The target was the RQC P-site tRNA stabilizing factor.

Target sequence: MRIDKFLKNSRIIKRRTVAKEACEQGRVLVNGKIAKPGTLVNVGDIIEINFGTRTMKIEVLQLLEHVTKDNAHNMYNII

Starting nanobody sequence, numbered sequentially along the chain: QLQLVESGGGLVQAGGSLRLSCTASGSAYRMGWFRQGPGKEREFVAVIRVSDGSTYYVDSVKGRFTISRDNAKNTLYLQMNSLKSEDTAVYYCAAKSSSSSSGFNYWGKGTRVTVSS

A model of the two together, with the target as the first chain:
Amino acid sequence: MRIDKFLKNSRIIKRRTVAKEACEQGRVLVNGKIAKPGTLVNVGDIIEINFGTRTMKIEVLQLLEHVTKDNAHNMYNII
Amino acid sequence: QLQLVESGGGLVQAGGSLRLSCTASGSAYRMGWFRQGPGKEREFVAVIRVSDGSTYYVDSVKGRFTISRDNAKNTLYLQMNSLKSEDTAVYYCAAKSSSSSSGFNYWGKGTRVTVSS
Repeated sequence: MRIDKFLKNSRIIKRRTVAKEACEQGRVLVNGKIAKPGTLVNVGDIIEINFGTRTMKIEVLQLLEHVTKDNAHNMYNII
Repeated sequence: QLQLVESGGGLVQAGGSLRLSCTASGSAYRMGWFRQGPGKEREFVAVIRVSDGSTYYVDSVKGRFTISRDNAKNTLYLQMNSLKSEDTAVYYCAAKSSSSSSGFNYWGKGTRVTVSS
């Protein structure tokens, strides 16, 4: 699953275009490396997202193609 | 190359308990249990960070399942209590070999757990 889709599906970044911009600006790291919008995400990956005022660090737990508001939080754990 | 071997699966009545074991040939950064039920996608169950023992569980197993690790034996455990029919699945041990490795990059072959009513 692409990182930009993962961020949208998990509802960490609600709009895919905003997720792409975050990657292009170097604000998203996957396993310690700056991610491109098309970087593939695997279960167990460590993702760091810089929102400017705060930084969020997560572990990927599931890659859900079909998400609801209720199950989106099951895709990751905040660390 | 890290090898993971699960054991302890079997048939158990609802409300019963099982303890799964996973022997690893070496150490890892994170280890965890995943499961795949009949006709379902593989899902997260529990993870543990090897360095400090911190744990995280899927909501459906909180209070019933306990992940633990014996560092000296490189063995991961899953104590499963108050089992329900919905816990029926093949349970997989998984490891992330380093903080920079791509995902959980090592997987066991799985051990079957069947919970009957």

All structures and outcomes described here were predicted by computation and judged at the interface, not measured.

The first design made the mutation Tyr56→Gln in the binder, at a ring that lay against target Leu61 and Asn77. Compared with the starting sequence, which served as the working design, predicted binding was weaker. The variant could not be placed reliably on the target, so the cause is uncertain, but a flexible amide may be a poor substitute for a flat ring.

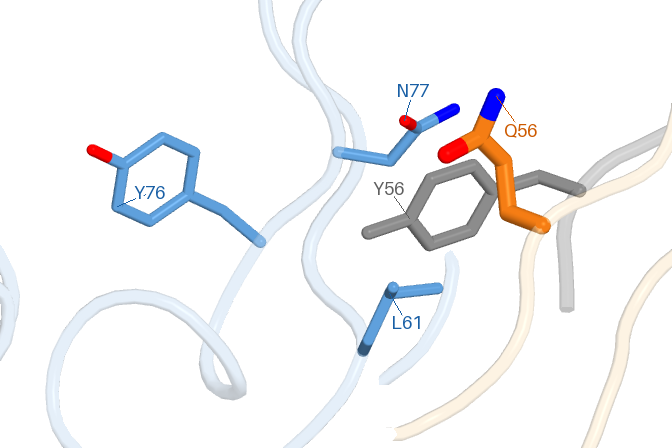
Tyr56→Gln near target Leu61, Tyr76 and Asn77, with the old side chain gray, the new one orange and target residues blue. Here and below, any dashes link polar atoms that lie close in one sampled model; the description keeps to bonds found in a majority of the models.

Phe104→Met changed a binder residue that rested on target Val43 and Gly44 and shared a backbone-to-backbone hydrogen bond with Val43. The mutant was expected to bind about as avidly as the working design, and was not adopted. Methionine lost the Gly44 contact but kept both interactions with Val43, suggesting that another large hydrophobic side chain can do the ring's job.

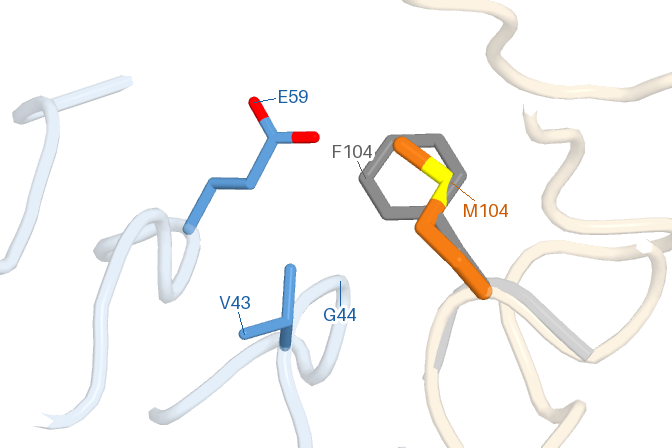
Phe104→Met beside target Val43, Gly44 and Glu59.

Gly103→Arg added a long, charged side chain where the binder's backbone hydrogen-bonded to target Asp45. The variant was predicted to bind less tightly than the working design. No dependable pose emerged, though arginine may have been difficult to accommodate so close to the target.

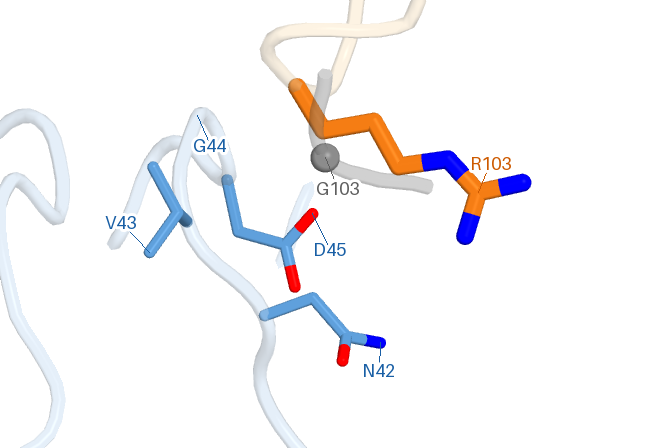
Gly103→Arg with target Asn42, Val43, Gly44 and Asp45.

Ser101→Leu altered a binder residue whose backbone hydrogen-bonded to target Asn31. Carrying it, the binder was modelled to bind worse than the working design. Its new contacts were uncertain, but a bulky, nonpolar side chain could have disturbed the loop shape supporting that bond.

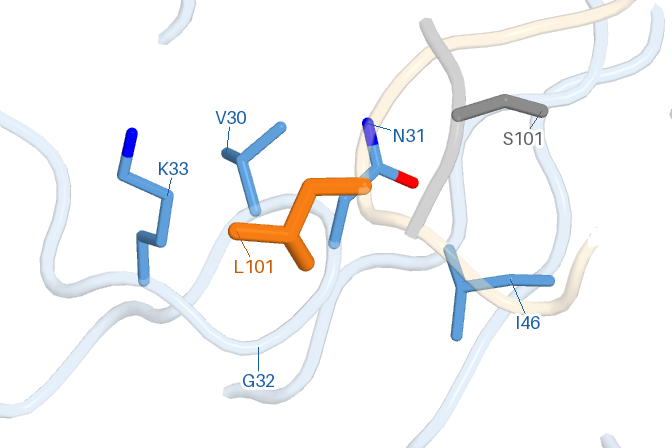
Ser101→Leu laid onto the earlier design's pose, with target Val30, Asn31, Gly32, Lys33 and Ile46.

Lys96→Met replaced a binder lysine that hydrogen-bonded to target Asn31 and lay along Gly44 and Ile46. Against the working design, computed binding was weaker. The model did not settle on a clear arrangement. Methionine offers a similar nonpolar stem without the amino group, so the loss of that hydrogen-bond donor is a plausible cause.

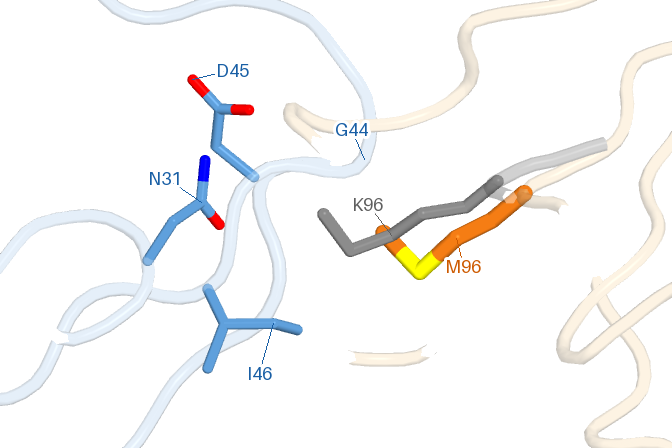
Lys96→Met among target Asn31, Gly44, Asp45 and Ile46.

Ser100→Leu enlarged a binder residue that only grazed target Asn31. The mutant was expected to bind much as the working design did, and serine stayed. Leucine merely brushed Asn31 and Gly32, probably burying too little surface to matter.

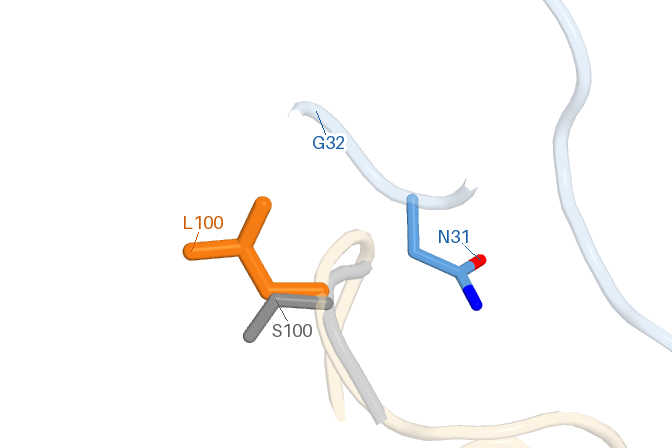
Ser100→Leu next to target Asn31 and Gly32.

Val47→Leu lengthened a binder side chain in marginal contact with target Glu59. The variant was predicted to bind less tightly than the working design. Its placement was unresolved, and valine's faint contact does not explain the result.

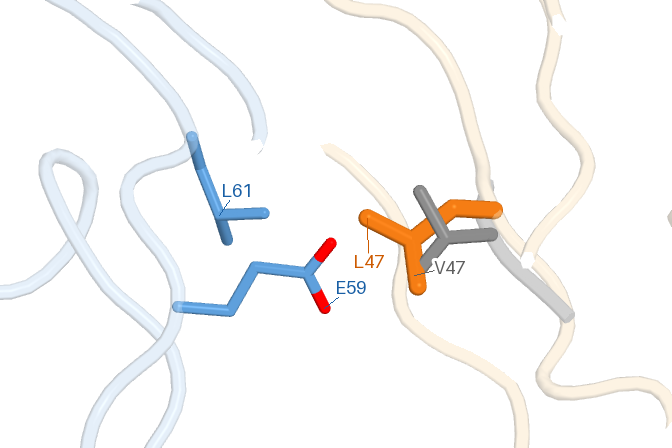
Val47→Leu with target Glu59 and Leu61.

Ser99→Tyr put an aromatic ring at a binder position that scarcely reached target Asn31 and Ile46. With this mutation, the binder was computed to bind better than the working design, and took its place. Tyrosine packed against both residues and hydrogen-bonded to target Glu48. The ring apparently spanned a gap that serine was too short to fill.

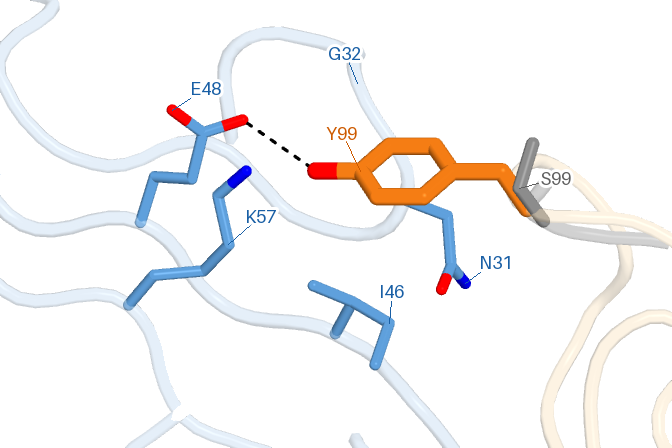
Ser99→Tyr facing target Asn31, Gly32, Ile46, Glu48 and Lys57.

On that background, Tyr56→His exchanged the binder ring lying on target Leu61 and Asn77 for a smaller one. Relative to the working design, predicted binding was stronger, and the mutation was carried forward. Histidine preserved the packing and added a hydrogen bond to Asn77. Since glutamine can also form hydrogen bonds yet had fared worse, the advantage probably lay in presenting a polar group on a rigid ring.

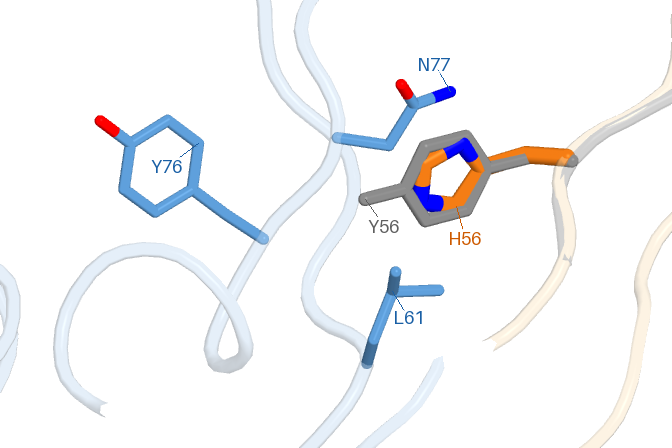
Tyr56→His near target Leu61, Tyr76 and Asn77.

Tyr29→Ile substituted a branched aliphatic side chain for a binder ring that leaned on target Ile46. The mutant was expected to bind more avidly than the working design, and succeeded it, with Tyr99 and His56 retained. Isoleucine made only glancing contact with Ile46, so direct contacts do not account for the gain. Removing the ring may have let the neighboring loops settle differently.

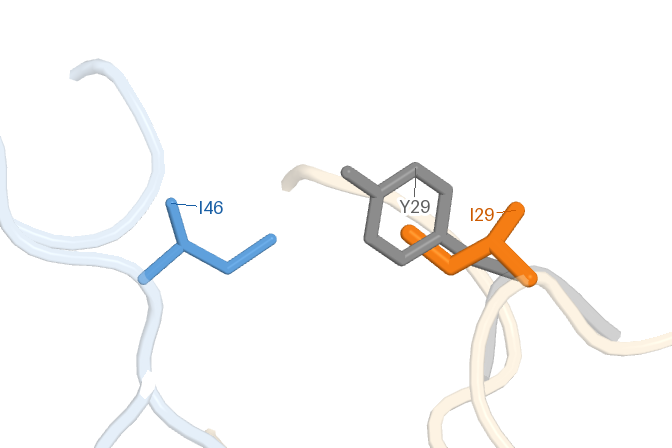
Tyr29→Ile beside target Ile46.

Gly103→Arg was then made in this updated binder, where the glycine backbone still hydrogen-bonded to target Asp45. The variant was predicted to bind far less tightly than the working design. Locally, arginine looked well suited: it formed a salt bridge with Asp45, packed against Asn42 and Asp45, and hydrogen-bonded to the backbone of target Leu40. Binder Phe44, Val47 and Val58 also gained contacts with target Gln62, Leu61 and Asn74, respectively. However, binder Lys96 lost its hold on target Asn31 and Ile46, and binder Tyr99 came away from Asn31. Making room for arginine seems to have shifted the binder at the expense of more valuable interactions.

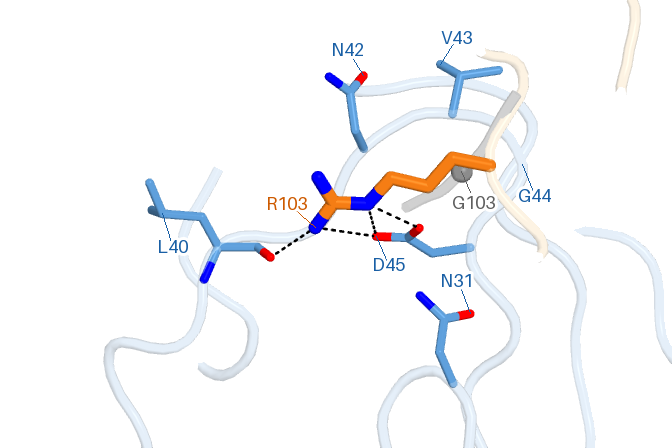
Gly103→Arg with target Asn31, Leu40, Asn42, Val43, Gly44 and Asp45.

Tyr99→Asn shortened the binder side chain that by now covered target Asn31, Gly32 and Ile46. Carrying asparagine, the binder was modelled to bind worse than the working design. Only a light touch on Asn31 remained at this position. Binder His56 regained packing against target Leu61, which had lapsed in the working design, but this apparently could not make up for the missing ring.

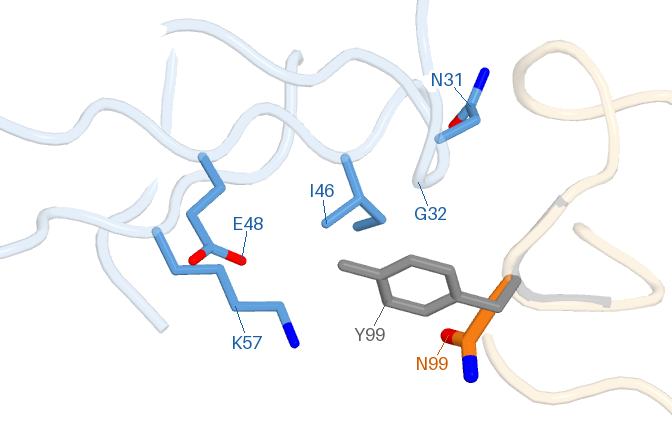
Tyr99→Asn facing target Asn31, Gly32, Ile46, Glu48 and Lys57.

Ser101→Leu was also made in the updated binder, at the serine whose backbone bonded to target Asn31. Against the working design, computed binding was far weaker. Leucine hardly met Asn31, and the backbone bond was gone. Binder Lys96 lost its contacts with target Asn31 and Ile46, bonding instead to the backbone of Gly44, and binder Tyr99 no longer lay on Asn31. New contacts from binder Phe44 and Val58 to target Gln62 and Asn74 resembled those seen with Gly103→Arg, suggesting that bulk at either position displaces the loop in a similar way.

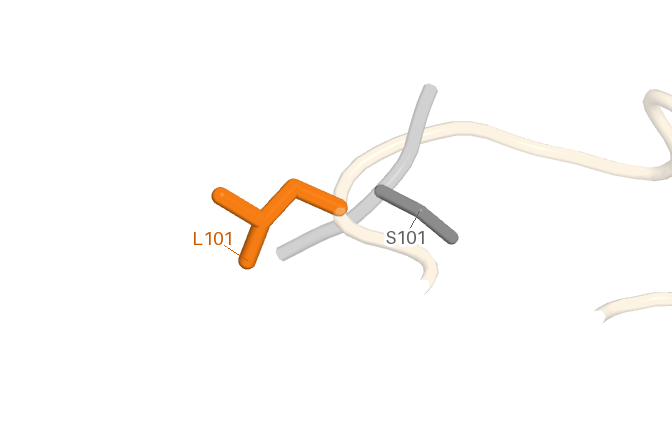
Ser101→Leu, with no target residue near enough to be drawn.

Lys96→Thr placed a short polar residue where the binder's lysine hydrogen-bonded to target Asn31 and rested against Ile46. The mutant was expected to bind far less avidly than the working design. It yielded no trustworthy pose. Taken with the methionine result, this suggests that the position needs both reach and a polar tip, and neither substitute offered the two together.

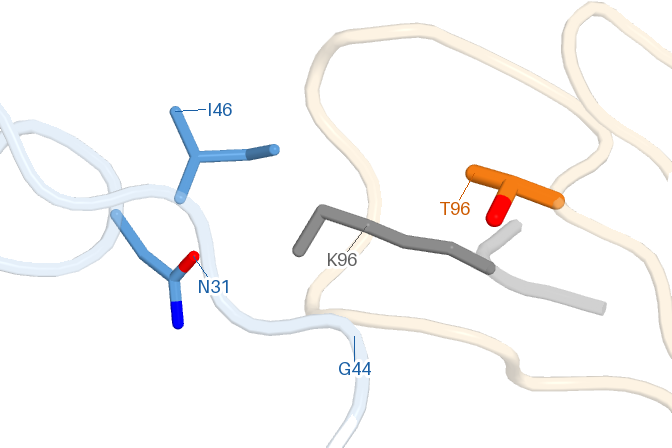
Lys96→Thr among target Asn31, Gly44 and Ile46.

Tyr99→Asp introduced a small acid in place of the binder ring spread over target Asn31, Gly32 and Ile46. The variant was predicted to bind less tightly than the working design. Aspartate just skimmed Asn31. Repulsion from target Glu48 could have contributed, but neutral asparagine had also fallen short, making lost packing the simpler explanation.

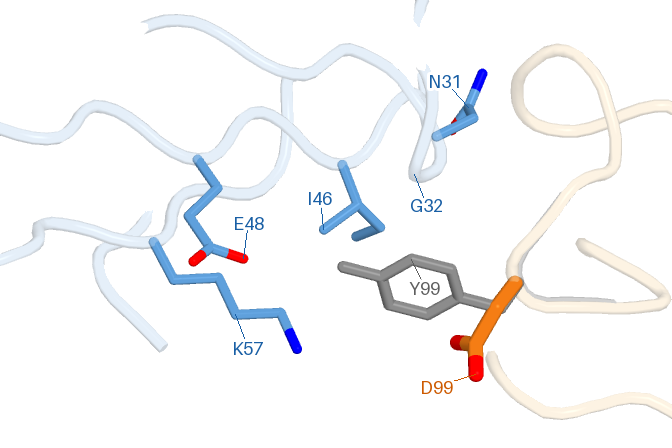
Tyr99→Asp facing target Asn31, Gly32, Ile46, Glu48 and Lys57.

Arg30→Ser changed the binder residue that formed a salt bridge with target Glu59. With serine there, the binder was computed to bind worse than the working design. Serine hydrogen-bonded to Glu59, while binder Arg49 and His56 picked up packing against target Ile79 and Leu61, respectively. A neutral hydroxyl probably could not replace the attraction between opposite charges, even with those additions.

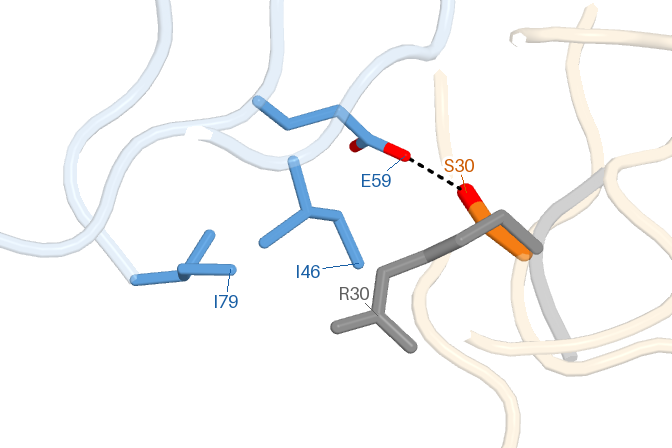
Arg30→Ser near target Ile46, Glu59 and Ile79.

The best design of the series combined Tyr29→Ile, Tyr56→His and Ser99→Tyr. It was predicted to bind far better than the starting nanobody, and its interface was modelled with moderate confidence.

Final sequence: QLQLVESGGGLVQAGGSLRLSCTASGSAIRMGWFRQGPGKEREFVAVIRVSDGSTHYVDSVKGRFTISRDNAKNTLYLQMNSLKSEDTAVYYCAAKSSYSSSGFNYWGKGTRVTVSS

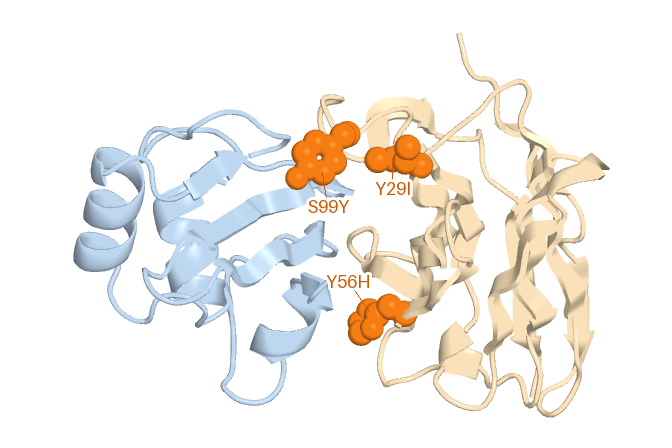
The whole final complex, with the target pale blue, the binder pale orange and the side chains that differ from the start as orange spheres.

The predictions favored a binder whose loop from residues 96 to 104 fitted closely against target Asn31 and the stretch from Asn42 to Ile46. Within that loop they favored a long, amine-tipped lysine at 96 and a broad aromatic ring at 99, both reaching Asn31 and Ile46. They preferred the small Ser101 and Gly103, whose backbones bonded to target Asn31 and Asp45. Position 104 accepted either phenylalanine or methionine against target Val43, and position 100 was indifferent between serine and leucine.

Outside the loop, the preferred binder residues were a positively charged arginine at 30 opposite target Glu59 and a hydrogen-bonding histidine ring at 56 beside target Asn77. Isoleucine at 29 and valine at 47 were also favored, for reasons the contacts left unclear. Binder Phe34 on target Val43, Phe44 on target Leu61 and Gln62, and hydrogen bonds from binder Asp59 and Ser102 to target His73 and Asn42 completed the interface, although these positions were never varied.

The changes to avoid, by these predictions, were adding bulk at binder positions 101 or 103, trading the rings at 56 or 99 for non-aromatic polar groups, and giving up the basic side chains at 30 or 96. New contacts, even a salt bridge, did not pay when they came with a loss of packing and hydrogen bonding around target Asn31.